The site on this target, a DUF5709 domain-containing protein from Arthrobacter, posed a mixed chemical problem. Its helices and a short loop were crowded with carboxylates, yet among them lay a methionine, a tyrosine, a valine and a few basic residues. An antibody Fv had to cover the nonpolar patches while leaving the nearby charges with water or a suitable partner. All structures and binding effects described here were predicted by computation, and none was measured at the bench.

Target sequence: MNGDSKLDPSEDFPEDLDGLPADEVSVLNSMVHRQMDAEYVEDGSLDPETEGRNEELRLELDDRDKKSGEAEQRQDRGEHEA

Starting Fv: VH: EVQLVESGGGLIQPGGSLRLSCVVSGFTFSDDLISWIRQAPGKGLEWVSVILLAGETYYADSVKGRFTISRDSSQNTLYLQMNSLRAEDTAVYYCARRYYRRLAWGQGTLVTVSS VL: DIQMTQSPSPLSASVGDRVTITCQASQDINNYVNWYQQKPGKAPKLLIHDADTLQAGVPSRFSGSGSGTDFTFTISSLQPEDIATYYCQQSDSIRTTFGGGTKVEIK

Computed backbone of the complex, before any changes:
């Protein structure tokens, strides 16, 4: 996967994001956002596939942020309490 | 559910500057196109500006070069920096979420430009 | 930019009247027109999207039709709470534009 520019709705998209490296998810997210922008500029709205991919990426990125915040809180508490 | 709350309006003299904020609450800020739309007292609705997800910006001709739209995704906040204000910029300024082809509106903030 | 020419403005009608408001787009915009109601001091409220689709929770006396360049918004039987200004919006472009508005008053 490269961070080229956009991800056409007809191109392949991973079935499951949670196993992907963080940099690969970031690249996918950037490509999907560029595709959304192009669709808005050209058509005034989104292709349903592009919208669905964005929702999947949003949920995965939010989940990773939540897990990362929980790990930082546990480490911080342990350092102060230990 | 997405909610939009504008702030930063007030009274300013011609030639002055003012920055408006639109705080978005709800599920996701970074996935929505959010625009500024204004309404002069007793007048119709005028689209002002939009910022795209990848950061490209568009402006109405009436404000181009004077207004700058920006966002801070970490604070779920959209901004409109208004410089070189004129009497004709007097309006209620709304931020509006675009989802597909539909708009959902904030409550608006009043900007009055008067000497 | 796509221009939206809205008429009439203003409009006076009696309770129970059929009210018709039209918008004409400067180019073919398919069915990408929305209709909003705005009461004084309030933000616009979406009533009709995609020319003819009623937004959830909006009373069935409101309707829309049209495609291409000519669009119509109708209130089948005007009610006192329908006093407001109505706007059409083209949603074909991210540079969205609005009709000039129609202020509906009870005579």
């Amino acid at each position: 996967m490269n961070g080229d520019s956009k991800l056409d709705p007809s191109e392949d998209f991973p079935e499951d994001l949670d196993g992907l490296p963080a940099d690969e998810v970031s690249v996918l997210n950037s490509m999907v956002h560029r595709q959304m922008d192009a669709e808005y500029v050209e058509d005034g709205s989104l292709d349903p596939e592009t919208e669905g991919r964005n929702e999947e990426l949003r949920l995965e990125l939010d989940d990773r942020d939540k897990k990362s915040g929980e790990a930082e809180q546990r480490q911080d508490r342990g350092e102060h309490e230990a | 559910e997405v909610q939009l709350v504008e702030s930063g309006g007030g009274l300013i003299q011609p030639g002055g500057s003012l920055r408006l904020s639109c705080v978005v609450s709800g599920f996701t800020f970074s996935d929505d196109l959010i625009s500024w739309i204004r309404q002069a007292p007793g007048k119709g609705l005028e689209w002002v500006s939009v910022i795209l997800l990848a950061g490209e910006t568009y402006y109405a001709d009436s404000v181009k070069g004077r207004f700058t739209i920006s966002r801070d995704s970490s604070q779920n906040t959209l901004y409109l920096q208004m410089n070189s204000l004129r009497a004709e910029d007097t309006a209620v300024y709304y931020c509006a979420r675009r989802y597909y082809r539909r708009l959902a509106w904030g409550q608006g903030t009043l900007v009055t430009v008067s000497s | 930019d796509i221009q939206m020419t809205q008429s009439p403005s203003p409009l006076s009608a009696s309770v129970g009247d059929r009210v018709t408001i039209t918008c004409q787009a400067s180019q073919d915009i398919n069915n990408y027109v929305n209709w909003y109601q705005q009461k004084p001091g309030k933000a616009p409220k979406l009533l009709i999207h995609d020319a003819d689709t009623l937004q959830a929770g909006v009373p069935s006396r409101f309707s829309g039709s049209g495609s291409g360049t000519d669009f119509t918004f109708t209130i089948s039987s005007l009610q006192p709470e329908d006093i407001a200004t109505y706007y059409c919006q083209q949603s074909d472009s991210i540079r969205t534009t609005f009709g000039g508005g129609t202020k509906v008053e009870i005579k």

Binder residues are marked HC or LC for the heavy or light chain and are numbered sequentially along each, without an antibody numbering scheme. Unmarked residues belong to the target. Each round edited the reference, meaning the best design up to that point, and was judged against it.

Round 1 made HC L53K, which was predicted to destabilize the complex severely. In CDR-H2, HC Leu53 had rested against His33, Met36 and Asp37, with its backbone hydrogen-bonded to Asp37. The lysine variant could not be placed reliably on the target. Despite the neighboring carboxylate, a charged tip probably suited this partly nonpolar patch poorly.

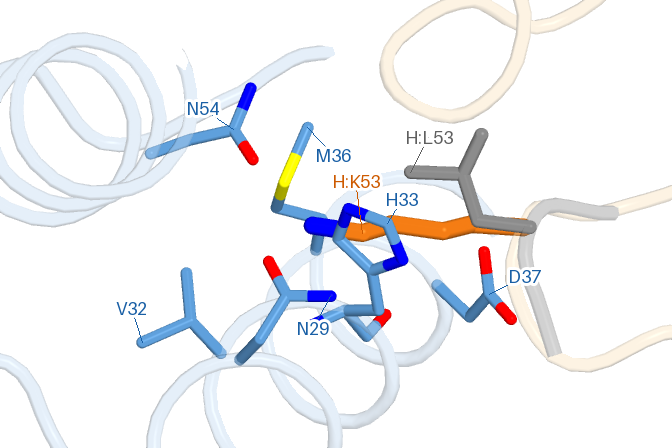
HC L53K laid onto the earlier design's pose near His33, Met36 and Asp37, with the old side chain gray, the new one orange and target residues blue. The close-ups each come from a single predicted structure, whose polar contacts are dashed; a bond that most other predictions lack is treated as absent in the text.

With HC D31Q in round 2, predicted affinity was higher. HC Asp31, in CDR-H1, had formed a salt bridge with Arg58 and a hydrogen bond to His33. The glutamine instead lay against Met36, Leu46 and Glu51, hydrogen-bonding to Glu51 and, through its backbone, to Tyr40. HC Leu53 lost its contact with His33. A neutral amide can donate hydrogen bonds to a carboxylate that would repel aspartate, which may have outweighed the lost salt bridge. This variant became the reference.

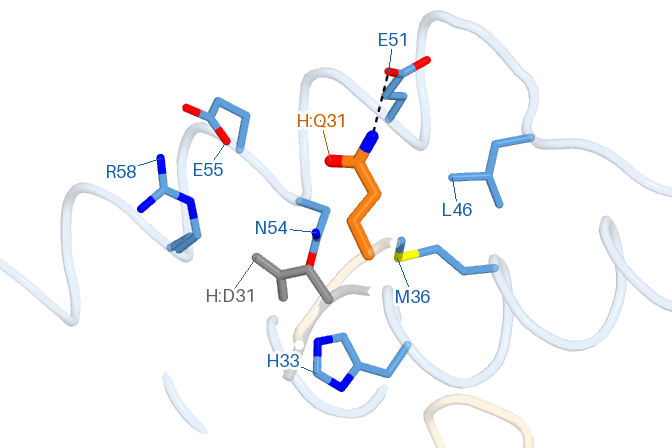
HC D31Q shown with His33, Met36, Leu46, Glu51 and Arg58.

Round 3 introduced HC L33N and was expected to reduce affinity sharply. The CDR-H1 leucine had leaned on Tyr40, and with asparagine no dependable binding geometry emerged. A shorter, polar side chain was presumably a poor cover for the aromatic ring.

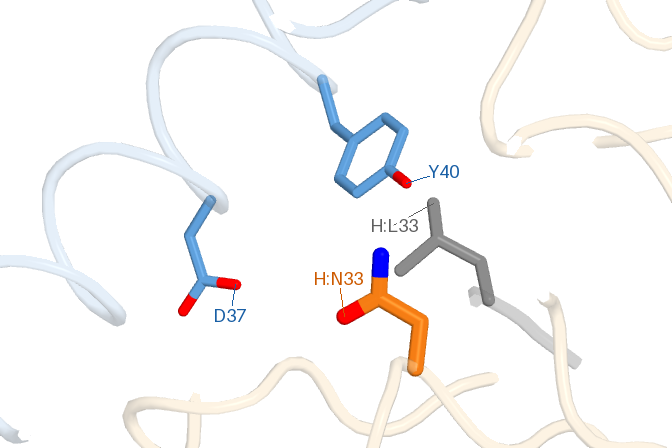
HC L33N shown with Asp37 and Tyr40.

The pair HC L52I + LC D92E, in round 4, was predicted to diminish binding greatly. HC Leu52 in CDR-H2 had sat against Asp37, while LC Asp92 in CDR-L3 only grazed Asp43 and Gly44. The model gave no trustworthy complex. Branching closer to the backbone or a longer acid near Asp43 could each have been responsible, and this round could not separate them.

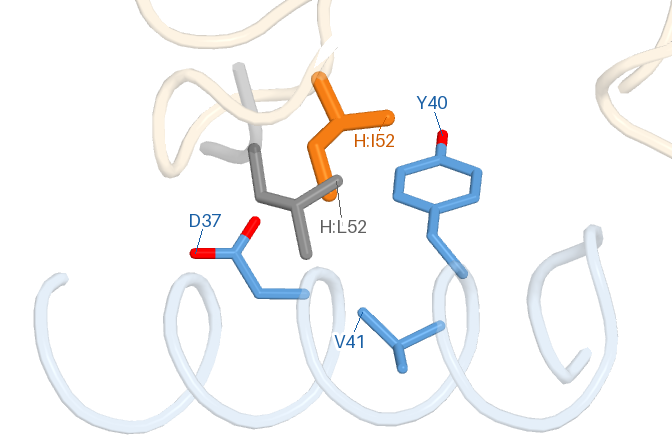
HC L52I shown with Asp37, Tyr40 and Val41.

Round 5 tried LC I94L, and predicted affinity was lower. From CDR-L3, the isoleucine had fitted against Tyr40 and Val41, whereas leucine merely brushed these and Gly44. HC Leu53 regained His33 and HC Tyr99 gained a hydrogen bond to Glu51, without making up the difference. Since the two side chains are isomers, shape was the likely cause.

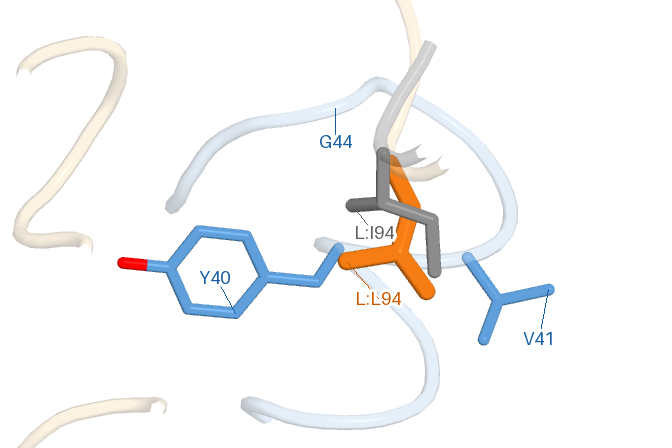
LC I94L shown with Tyr40, Val41 and Gly44.

HC L33F followed in round 6 and was predicted to destabilize the complex. Phenylalanine extended the leucine's Tyr40 contact to Met36, Asp37 and Leu46, while HC Leu53 reached His33 and HC Arg98 reached Tyr40. However, the backbone hydrogen bond from HC Gln31 to Tyr40 disappeared. The ring may have unsettled its neighbors, so that broader contact did not mean a better fit.

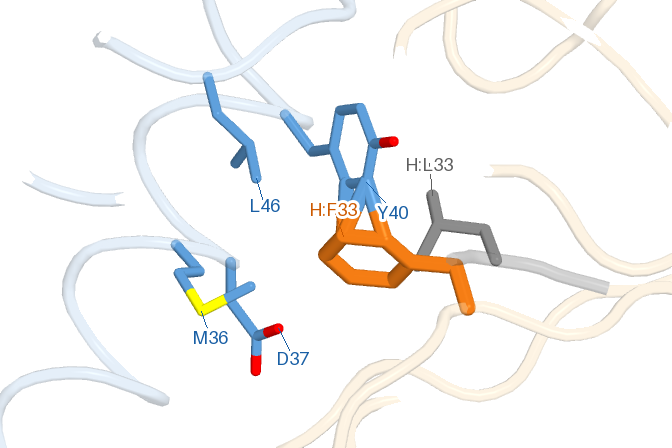
HC L33F shown with Met36, Asp37, Tyr40 and Leu46.

In round 7, HC R101D was expected to reduce affinity. The CDR-H3 arginine had hydrogen-bonded to the backbone of Asp43 and lain along Gly44 and Ser45. Aspartate held no lasting contact, and the pose shifted, with HC Gln31 exchanging its Tyr40 bond for bonds to Asn29, His33 and Asn54. A short acid probably could neither reach this acidic loop nor replace arginine as a donor.

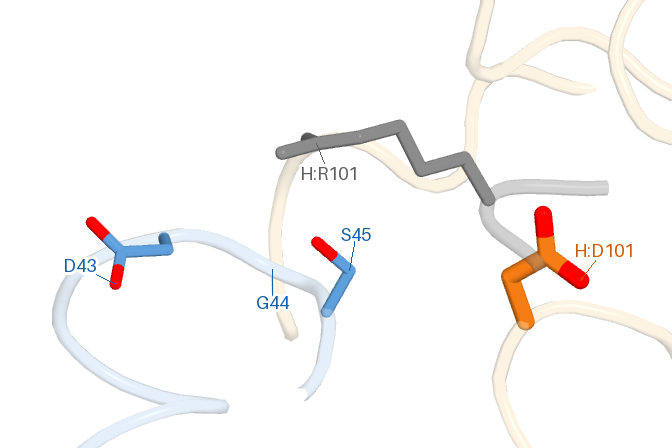
HC R101D shown with Asp43, Gly44 and Ser45.

Predicted affinity was much lower after HC L52Y, the edit of round 8. Where leucine had nestled against Asp37, tyrosine left the Fv without a credible placement. The space beside the helix may have been too tight for a ring.

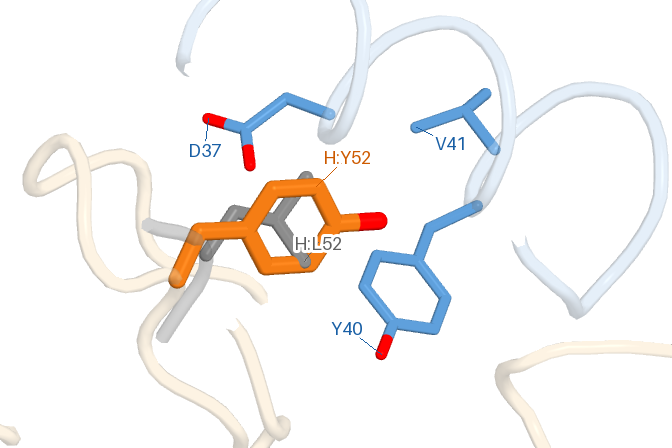
HC L52Y laid onto the earlier design's pose near Asp37, Tyr40 and Val41.

Round 9 applied HC L53K to the reference carrying HC Gln31, and the edit was again predicted to diminish binding severely. Here the leucine had touched Met36 and kept its backbone bond to Asp37. Lysine once more yielded no reliable complex, suggesting that the difficulty lay with this position, whichever of the two residues occupied HC 31.

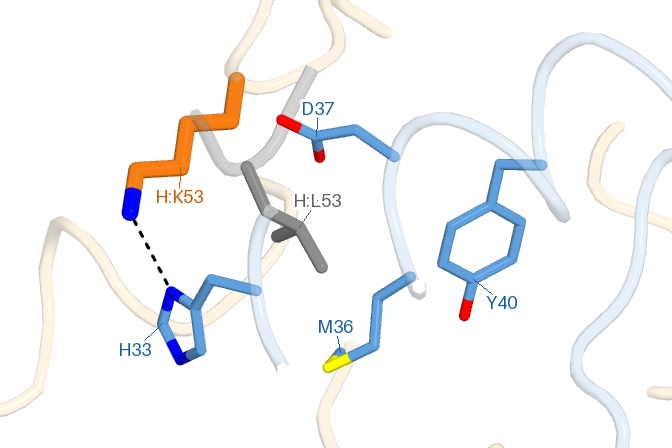
HC L53K shown with His33, Met36, Asp37 and Tyr40.

Round 10 combined HC D32F + HC Y100K, and predicted affinity was lower. HC Asp32 in CDR-H1 had been marginally in touch with Tyr40, and phenylalanine found no steady partner. In CDR-H3, the hydrogen bond from HC Tyr100 to Glu51 gave way to a glancing lysine contact, with no salt bridge. HC Gln31 lost its Tyr40 bond, although it gained contact with Arg58 and HC Leu53 with His33. Neither edit could be blamed individually.

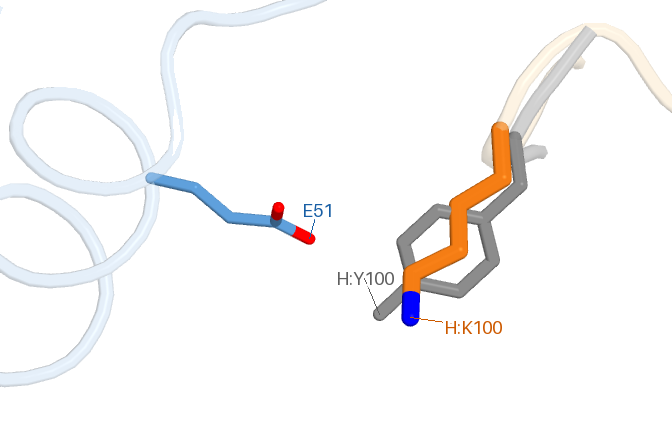
HC Y100K shown with Glu51.

LC D92W, in round 11, was predicted to destabilize the complex strongly. The aspartate had only skimmed Asp43 and Gly44, and tryptophan skimmed Gly44 alone, yet the pose moved. HC Gln31 lost its bond to Tyr40 and HC Arg101 its bond to the Asp43 backbone, while new heavy-chain contacts formed with His33 and Asn54. The bulky ring may have acted indirectly, since its own contacts explained little.

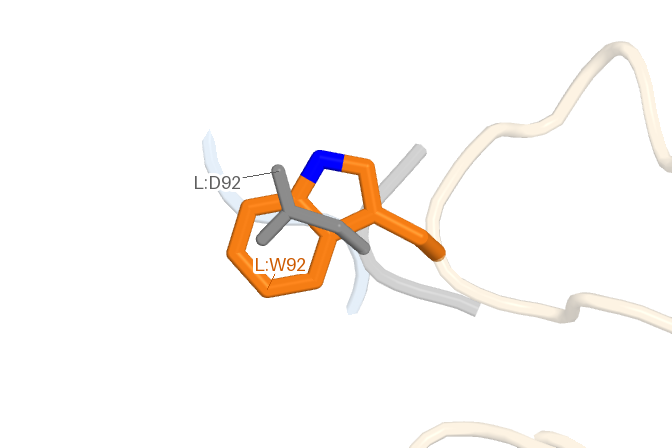
HC-distinct edit LC D92W shown with no target residue close enough to be drawn.

Round 12 made HC L52V, which was expected to reduce affinity drastically. Replacing the leucine that met Asp37 left the binding mode unresolved. With both a smaller and a larger residue faring badly here, the position appeared to need leucine's particular shape. That also made isoleucine a plausible, though unproven, cause of the round 4 result.

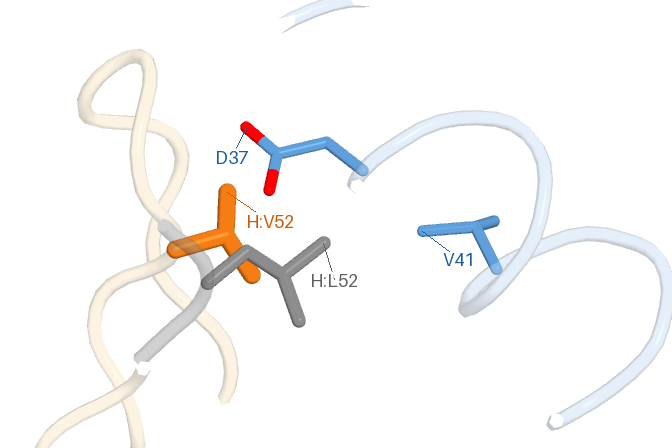
HC L52V shown with Asp37 and Val41.

For HC Y58G + HC R101Y in round 13, predicted affinity was far lower. HC Tyr58 in CDR-H2 had covered Val41, and HC Arg101 had held the loop from Asp43 to Ser45. No convincing complex was obtained. Stripping away a ring and replacing the arginine probably disturbed separate supports, but their shares of the loss were unknown.

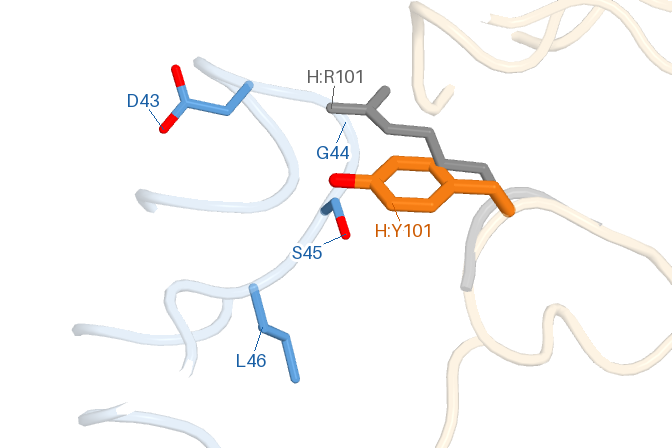
HC R101Y laid onto the earlier design's pose near Asp43, Gly44, Ser45 and Leu46.

Round 14 paired HC L53F + HC R98Y and was predicted to boost binding greatly. Phenylalanine kept the leucine's Met36 contact and backbone bond to Asp37, and added His33 and Tyr40. In CDR-H3, tyrosine traded the arginine's hydrogen bond to the Gly44 backbone for close contact with Tyr40 and Gly44. Elsewhere, HC Phe27 met Glu55, and HC Gln31 bonded to Asn54 and the Glu51 backbone. Contacts lapsed between HC Thr28 and Arg58, HC Arg101 and Ser45, and LC Ile94 and Tyr40. Enclosing Tyr40 with aromatic rings plausibly drove the gain, though neither edit was tested alone. Both were carried into the new reference.

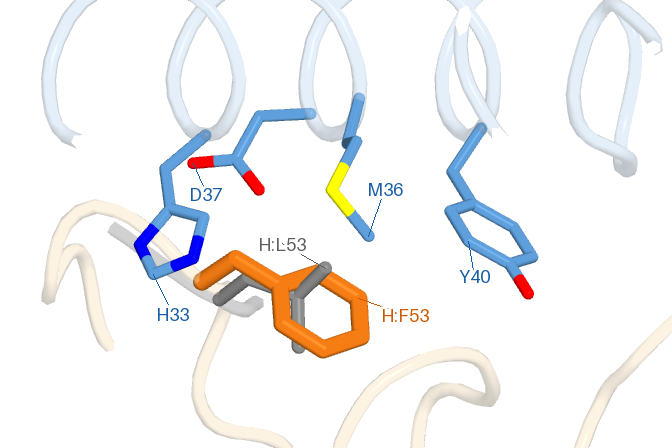
HC L53F shown with His33, Met36, Asp37 and Tyr40.

HC D32F + HC Y100S, in round 15, left predicted affinity essentially unchanged. Phenylalanine, like aspartate, hardly reached Tyr40. Serine gave up the tyrosine's contact with Ser45 but preserved its main-chain hydrogen bond with Gly44, which needs no particular side chain. HC Ala54 gained His33, while HC Phe27 lost Glu55 and HC Arg101 its main-chain bond with Gly44. Both edited side chains seemed dispensable in this setting, unless their effects cancelled. The reference was kept.

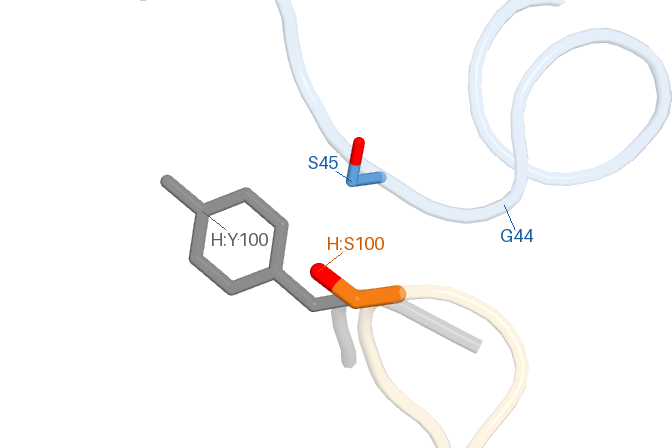
HC Y100S shown with Gly44 and Ser45.

Round 16 introduced HC G55S, which was predicted to diminish binding. The CDR-H2 glycine had lain just within reach of Asp37, and serine made no persistent contact. HC Phe27 lost Glu55, and HC Gln31 its bond to Asn54. Local contacts offered little explanation, but glycine may have permitted a loop conformation that serine strained.

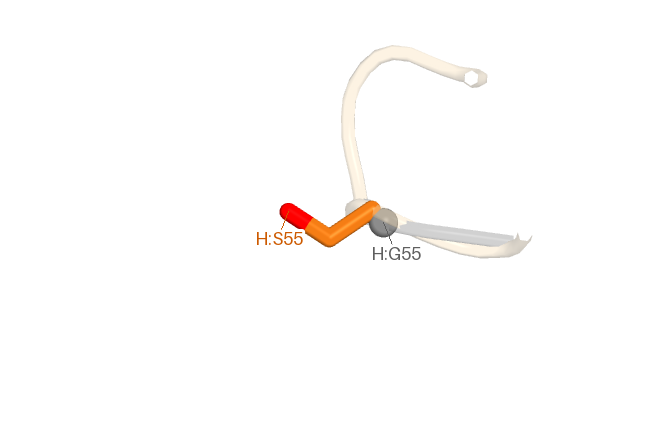
HC G55S shown with no target residue near enough to be drawn.

In round 17, the reversion HC Q31D was expected to reduce affinity sharply. Aspartate retained the glutamine's bonds to Tyr40 and Asn54, but lost the one to the Glu51 backbone and brought negative charge close to Glu51 and Glu55. HC Phe27 also lost Glu55, while HC Ala54 gained His33. Repulsion was the likely cause, consistent with round 2.

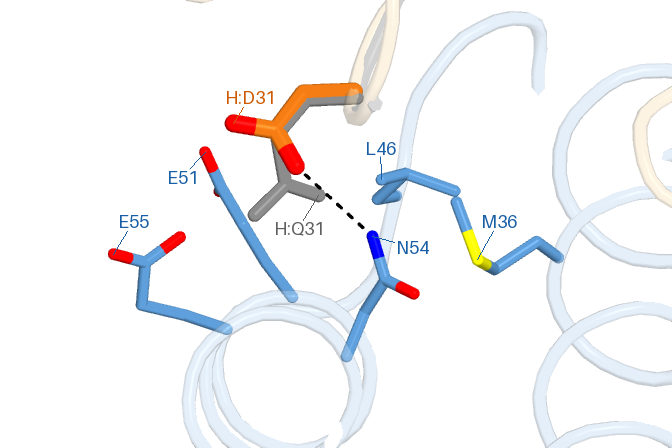
HC Q31D shown with Met36, Leu46, Glu51, Asn54 and Glu55.

The best design overall was therefore that of round 14, carrying HC D31Q + HC L53F + HC R98Y. Its predicted affinity was much higher than that of the starting Fv, and its interface was modelled with confidence.

Final Fv: VH: EVQLVESGGGLIQPGGSLRLSCVVSGFTFSQDLISWIRQAPGKGLEWVSVILFAGETYYADSVKGRFTISRDSSQNTLYLQMNSLRAEDTAVYYCARYYYRRLAWGQGTLVTVSS VL: DIQMTQSPSPLSASVGDRVTITCQASQDINNYVNWYQQKPGKAPKLLIHDADTLQAGVPSRFSGSGSGTDFTFTISSLQPEDIATYYCQQSDSIRTTFGGGTKVEIK

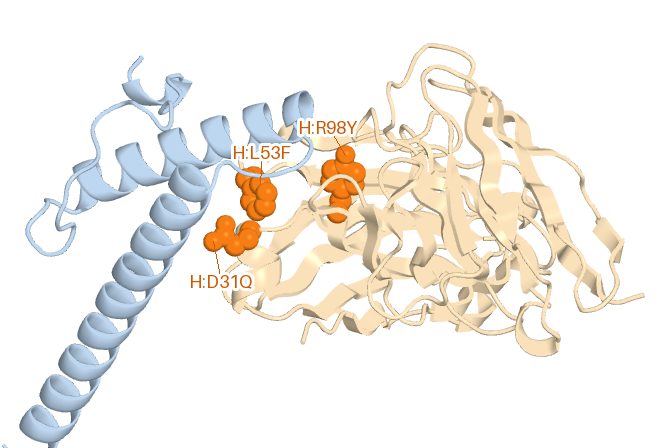
The whole final complex, with the target pale blue, the binder pale orange and side chains that differ from the start as orange spheres.

The predictions favored a hydrophobic and aromatic collar around Tyr40, supplied by HC Leu33, HC Phe53, HC Tyr98 and HC Tyr99, with the support for HC Phe53 and HC Tyr98 applying to them as a pair. Asp37 was met by the backbone of HC Phe53 and HC Ala54, with HC Leu52 alongside. Near Glu51, Asn54 and Glu55, the preferred residue at HC 31 was a neutral hydrogen-bonding amide. The loop from Glu42 to Ser45 was held by the HC Tyr100 main chain and by HC Arg101, a long, positively charged donor.

The predictions also favored keeping leucine at HC 33 and HC 52, glycine at HC 55 and isoleucine at LC 94, where the replacements tried probably spoiled the fit. They argued against acids at HC 31 and HC 101, lysine at HC 53 and tryptophan at LC 92. Acidic as this target was, the modelled gains came from uncharged side chains that fitted its surface.